A minibinder against a bacterial YCII-related domain

A tryptophan in a loop was the landmark of this site on a bacterial YCII-related domain-containing protein. Around it lay helices bearing aromatic, aliphatic and polar side chains, and a strand that contributed an arginine. All structures and binding changes described here were computed, not measured.

Target sequence: MARAQLLQFIYTLEPVRPEVVTDPNVWTEKDEQTFQRHWAYLSKATEEGIVILAGRAQDGQGPAICVFEAKSEAEARTFMESDPFVAEGFARARLHPFRVALQRKQKI

Starting minibinder, 77 residues: MDELERRVMEVIEAALRDGRPKTLELRGRRYEVRPENVRKYVNWFLFAYVAGRPDYERIARRMRRRLRELLRRYGRR

Predicted structure:
């Protein structure tokens, strides 16, 4: 049997309603709850080592991304679709195979 | 970020205290903060400006605590 190795993936997130980025008045209590669950989801996955990094462009226009490891594309898609932003309809996501080509060493 | 957070919360307090809309300016854009919508501005600011920072949870907890305090103080009028 082939030895298990983790593959790397990236997914991008784009709000289904673009106005959530620029118009505070469109936010609902459901949006607030979905956002909190999303943060918890990625925070836990980062603590567990599944997520290599997650980040968001700070200009209000660029992407939000999650770079992570999974055993297969099927597992990666399940991980992406389980993100509350995706599962609860706040954002659309696109999954791509990925390779962390360069990464700085962790500061101590 | 401390300056942006401070500006947001000061405008929210003024709107709640006076019971009237107040203007918030961030990155050259203007927003009308209404007393009935202040929670939306906090959540939007956390999403748009604070998400992605390592200290997100600390900032979010502080802002939500301050909002609850302000709502207790002014929101019952």
């Amino acid at each position: 049997m082939a030895r298990a190795q983790l593959l790397q993936f990236i997914y991008t997130l784009e709000p289904v309603r673009p106005e959530v980025v620029t118009d505070p008045n469109v936010w609902t209590e459901k949006d607030e709850q979905t956002f909190q669950r999303h943060w918890a989801y990625l925070s836990k996955a980062t603590e567990e080592g599944i997520v290599i990094l997650a980040g968001r462009a700070q200009d209000g226009q660029g992407p939000a991304i999650c770079v992570f490891e999974a055993k297969s594309e099927a597992e990666a898609r399940t991980f992406m679709e389980s993100d509350p932003f995706v599962a609860e309809g706040f954002a659309r996501a696109r999954l791509h195979p990925f390779r962390v080509a360069l990464q700085r060493k962790q500061k101590i | 970020m401390d300056e942006l957070e401070r500006r947001v919360m000061e405008v929210i307090e003024a709107a709640l205290r006076d019971g009237r809309p107040k203007t918030l300016e961030l990155r050259g854009r203007r927003y009308e903060v209404r007393p009935e919508n202040v929670r939306k501005y906090v959540n939007w600011f956390l999403f748009a400006y604070v998400a992605g920072r390592p200290d997100y949870e600390r900032i979010a907890r502080r802002m939500r605590r301050r909002l609850r305090e302000l709502l207790r103080r002014y929101g019952r009028r």

The binder laid its second helix against that tryptophan, target W27, through K40, N43, W44 and F47. Its third helix met target F35, Q36 and W39.

The first mutant combined Y41F, N43L, F47L and R64W. Binder Y41 had touched target P24 and N25, N43 had met W27 and E32, and R64 had rested on Q36, while F47 filled a pocket lined by target V20, V21, W27, F35, R56, F85 and F90. Carrying these changes, the binder was greatly impaired in predicted binding relative to the start. No reliable complex emerged. Leucine may have underfilled the pocket, but its effect was not isolated.

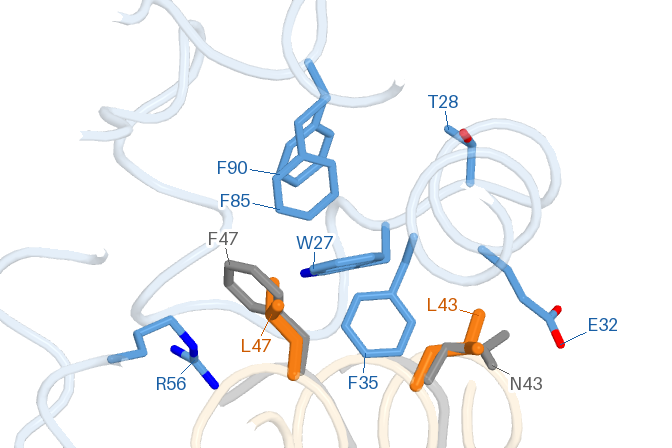
F47L and N43L, with old side chains gray, new ones orange, and target W27, E32, F35, R56, F85 and F90 blue. Each close-up shows one of several predicted models, with close polar atoms joined by dashes; the discussion ignores those that don't recur across predictions.

E57R replaced a glutamate in the binder's third helix that had hydrogen bonded to target W39. Relative to the start, it weakened the predicted association. The binding mode became uncertain, perhaps because a carboxylate can accept a hydrogen bond from the indole NH and an arginine side chain cannot.

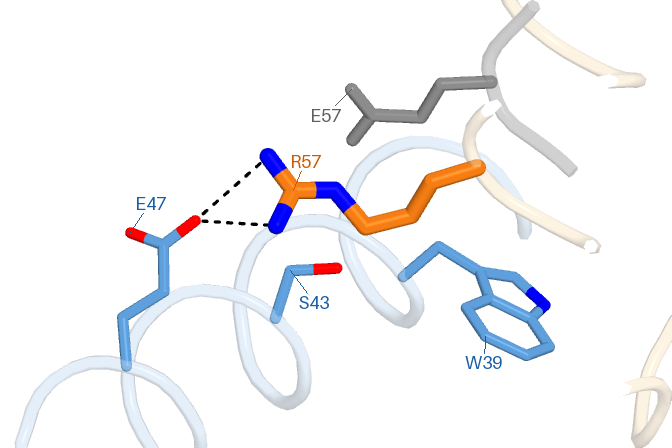
E57R beside target W39, S43 and E47.

The next mutant joined R29K, N37D, N43L and F47K. Binder R29, on a strand, had grazed target T22, and loop residue N37 had hydrogen bonded to target N25, while N43 and F47 lay against target W27. The changes made the modelled interaction far weaker than at the start. No placement was trustworthy, and burying lysine in an aromatic pocket was one plausible cause.

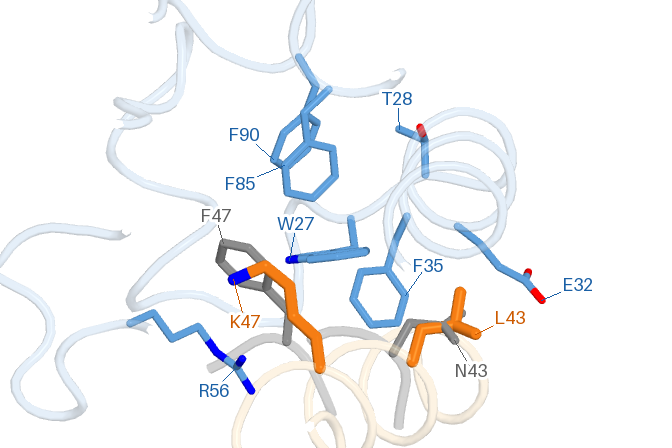
F47K and N43L with target W27, E32, F35, R56, F85 and F90.

A48Q enlarged a second-helix alanine that had only brushed target V21 and R56. With it, the binder was predicted to bind less well than the starting design. The complex was poorly defined, so I could only infer that a long polar side chain fitted badly beside the target valine.

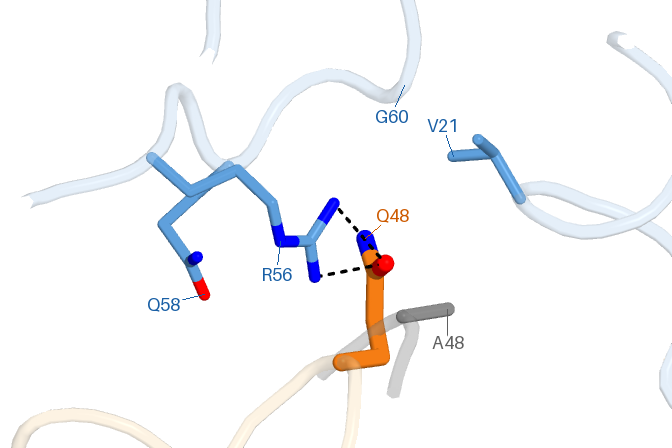
A48Q near target V21, R56, Q58 and G60.

A48V put a branched hydrocarbon at the same lightly engaged position. Relative to the start, it strengthened the predicted association and was carried forward. Binder V48 now packed against target V21, a contact that binder F47 gave up. Valine probably supplied compact nonpolar bulk where alanine fell short and glutamine was too long or polar.

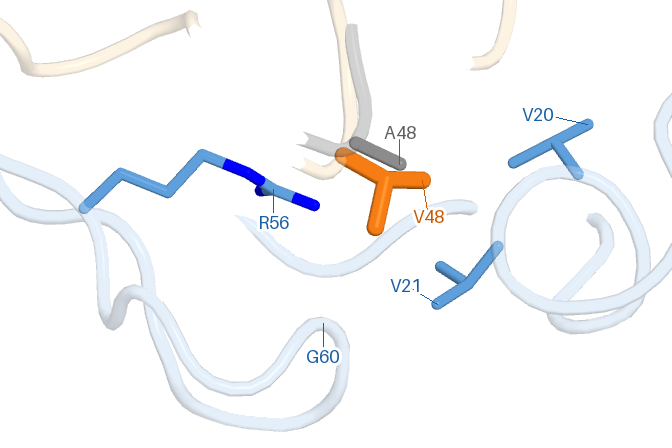
A48V near target V20, V21, R56 and G60.

N43Y changed the second-helix asparagine that had touched target W27 and hydrogen bonded to target E32. It made the computed interaction stronger than with A48V alone, and was kept. The tyrosine spread across target W27, T28, E29 and E32, hydrogen bonding to E29. Binder R64 gained a salt bridge to target E32, although binder R27 and K40 lost hydrogen bonds to the target backbone. A broad ring with a polar tip seemed to suit this partly aromatic, partly acidic surface.

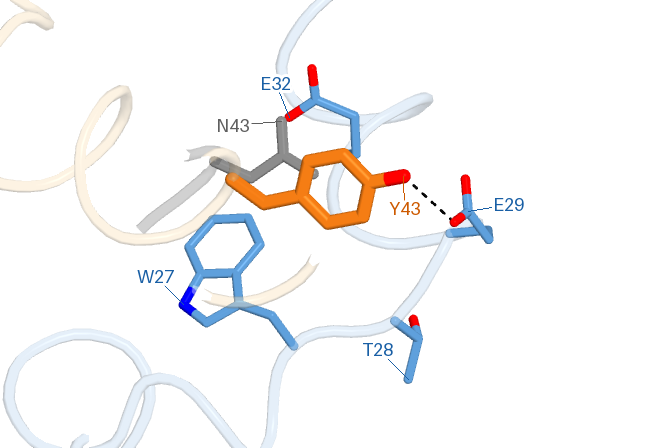
N43Y with target W27, T28, E29 and E32.

Y43F, L46D, G52D and E57K came together. Binder Y43 and E57 had hydrogen bonded to target E29 and W39 respectively; L46 had skimmed target E32 and F35, and loop residue G52 target W39. This mutant was severely impaired in predicted binding against the best design so far. It could not be placed with confidence. Removing hydrogen-bonding groups and setting an aspartate near target E32 could both have contributed.

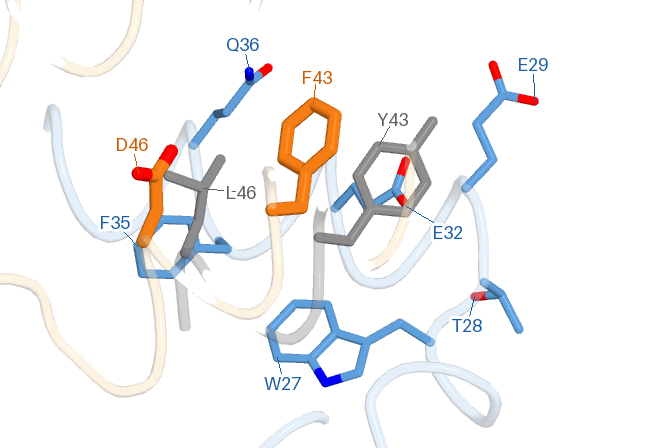
Y43F and L46D with target W27, E29, E32, F35 and Q36.

R34K exchanged basic residues at a binder loop position with no consistent target contact. Relative to the best design so far, it did not appreciably alter the predicted association and was not kept. Lysine found no lasting partner either, which presumably explained the tolerance.

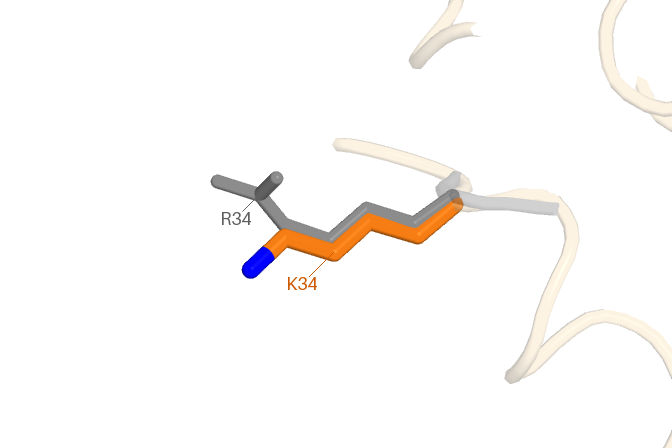
R34K, with no target residue near enough to draw.

Another mutant carried W44I, A51N, Y56F and R64D. Binder W44 had lain against target P24 and W27 and hydrogen bonded to the V21 backbone. A51 and Y56 had covered target F35, Y56 also reaching W39, and R64 had paired with target E32. The changes made the modelled interaction much weaker than that of the best design so far. No dependable arrangement was found. Isoleucine lacks the indole's face and NH, and aspartate might repel target E32, but these effects could not be separated.

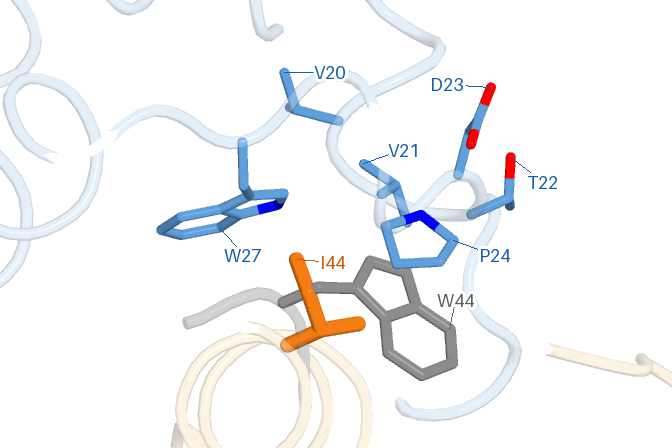
W44I with target V20, V21, T22, D23, P24 and W27.

N37F, F47Y, E57F and R64E altered the binder's pocket residue and its polar links to target N25, W39 and E32. Carrying them, the binder was expected to bind far less well than the best design so far. Y47 retained the pocket contacts, F37 let go of target N25, F57 lay on target W39 and S43 without a hydrogen bond, and E64 hydrogen bonded to target Q36 in place of the salt bridge. A buried hydroxyl or the lost links may have outweighed new polar contacts elsewhere.

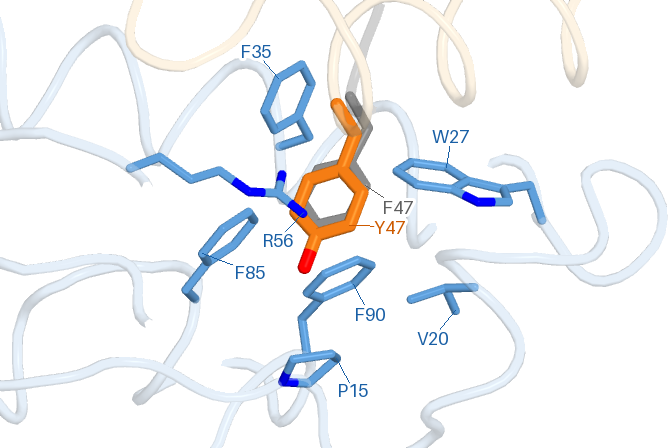
F47Y among target P15, V20, W27, F35, R56, F85 and F90.

G52R added a side chain to the binder loop glycine that had grazed target W39. Relative to the best design so far, it greatly weakened the predicted association. The arginine made no persistent contact, while binder Y43 left target E29 and binder R39 replaced R64 as the partner of target E32. These shifts did not readily explain so large a loss; the loop may have needed glycine's backbone freedom.

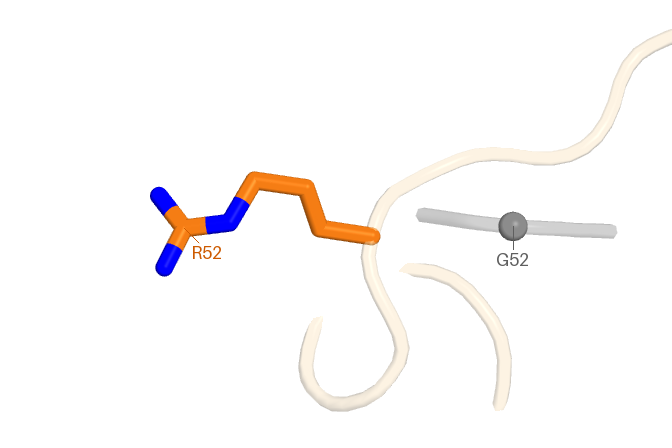
G52R, with the old binder laid onto the new pose and no target residue close enough to draw.

R20K changed a binder loop arginine that had not engaged the target. It made the computed interaction neither clearly stronger nor weaker than that of the best design so far, and was dropped. The lysine likewise stayed free, with the charge preserved.

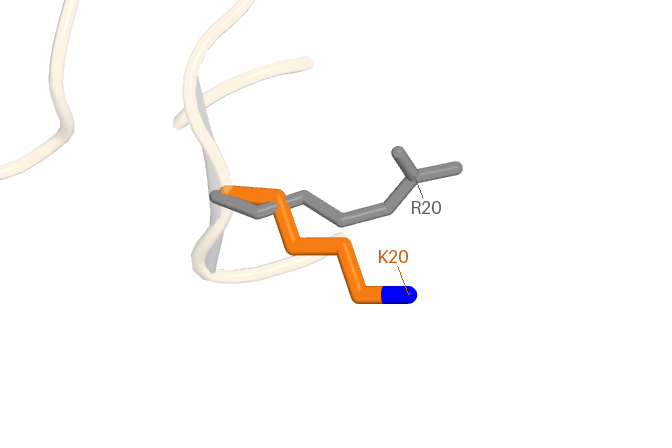
R20K, with no target residue within drawing range.

Y49F removed a hydroxyl from a second-helix residue without a regular target partner. The binder was essentially unchanged in predicted binding, so the best design so far retained tyrosine. Phenylalanine made no lasting contact either, suggesting that this position lay off the binding face.

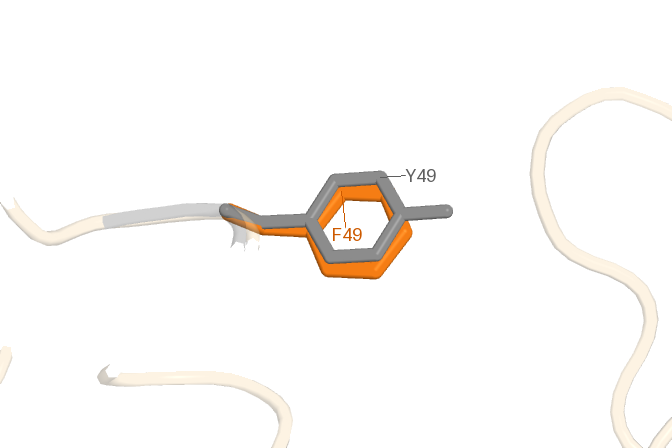
Y49F, with no target residue close enough to show.

V11A, N37S, V38P and K40R formed the next mutant. Binder V11, in the first helix, and V38, at the start of the second, had no stable target contacts. N37 had hydrogen bonded to target N25, and K40 had touched target N25 and W27, bonding to the latter's backbone. Together the changes strengthened the predicted association over the best design so far, and all were kept. Binder R40 hydrogen bonded to the backbones of target N25 and W27 and made a backbone-mediated bond with target E32, whereas A11, S37 and P38 stayed unengaged. Binder E32 and R34 reached target N25 and binder R39 paired with target E32, although Y43 lost target E29 and F47 lost target V20. Arginine's multiple donors may have suited the exposed carbonyls, and serine followed by proline can start a helix well, but no single change could be credited.

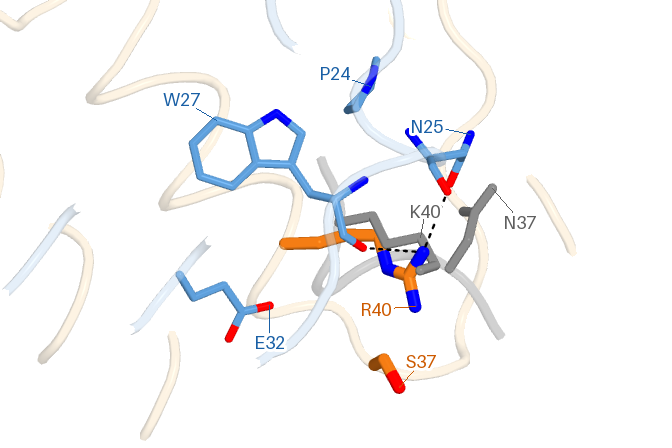
K40R and N37S with target P24, N25, W27 and E32.

W44F, F47W, Y56V and E57D followed. Binder W44 had bonded to the target V21 backbone, F47 had occupied the pocket, Y56 had covered target F35 and W39, and E57 had bonded to that tryptophan. The changes made the modelled interaction far weaker than that of the best design so far. W47 reached further, to target P15, V20 and V21, but the hydrogen bonds from binder positions 44, 47 and 57 disappeared, and V56 missed target F35. The extra packing apparently could not repay those losses.

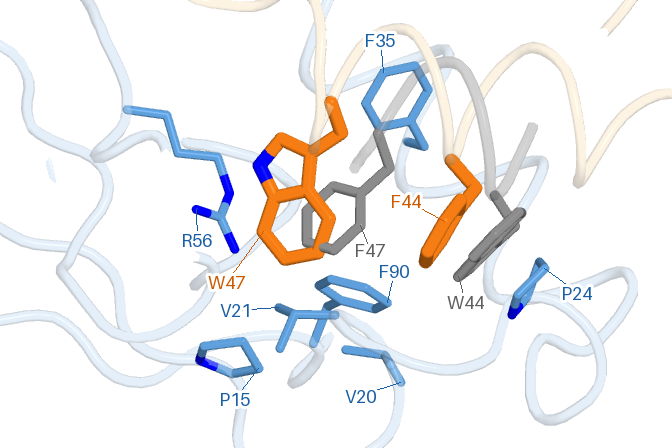
F47W and W44F with target P15, V20, V21, P24, F35, R56 and F90.

R34D, Y43D, W44F and L46F were also combined. Binder R34 had touched target N25, Y43 had lain on target W27, E32 and Q36, W44 had bonded to target V21, and L46 had rested on target F35. With these changes, predicted binding fell far below that of the best design so far. No convincing complex formed. Aspartate near target E32 and loss of the indole NH were plausible contributors.

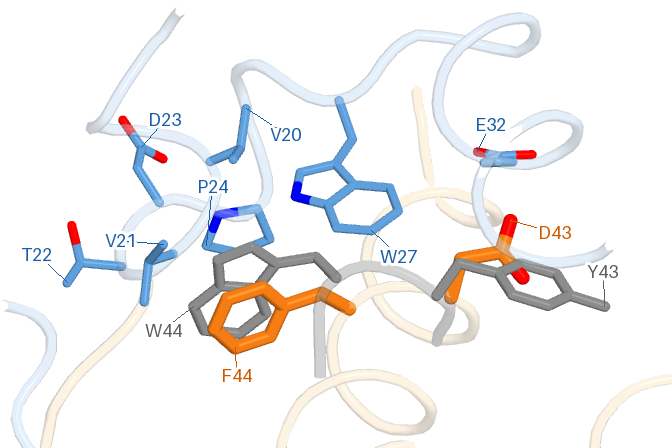
W44F and Y43D with target V21, P24, W27 and E32.

The best design overall carried V11A, N37S, V38P, K40R, N43Y and A48V. It was predicted to bind far better than the start, with a confidently modelled interface.

Final sequence: MDELERRVMEAIEAALRDGRPKTLELRGRRYEVRPESPRRYVYWFLFVYVAGRPDYERIARRMRRRLRELLRRYGRR

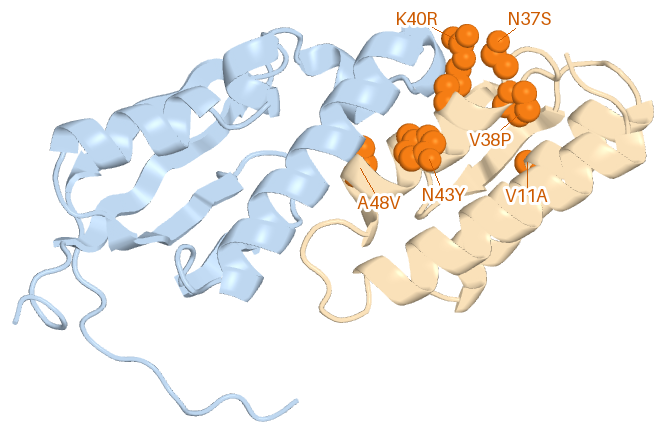
The final complex, with the target pale blue, the binder pale orange and side chains that differ from the start as orange spheres.

The predictions favored a binder helix presenting phenylalanine at 47 to the aromatic pocket, tryptophan at 44 to the target V21 backbone, compact valine at 48 to that residue's side chain, and tyrosine at 43 across target W27 and E32. They also favored arginine at 40, with its accompanying changes, along the backbone of target N25 and W27, and binder Y56 and E57 beside target W39. Single changes supported the choices at 43, 48 and 57 and retaining glycine at 52; the rest depended on contacts and combined mutants. The predictions disfavored glutamine at 48 and arginine at 52 or 57 and, less certainly, replacing binder W44 or F47 or placing acidic side chains near target E32.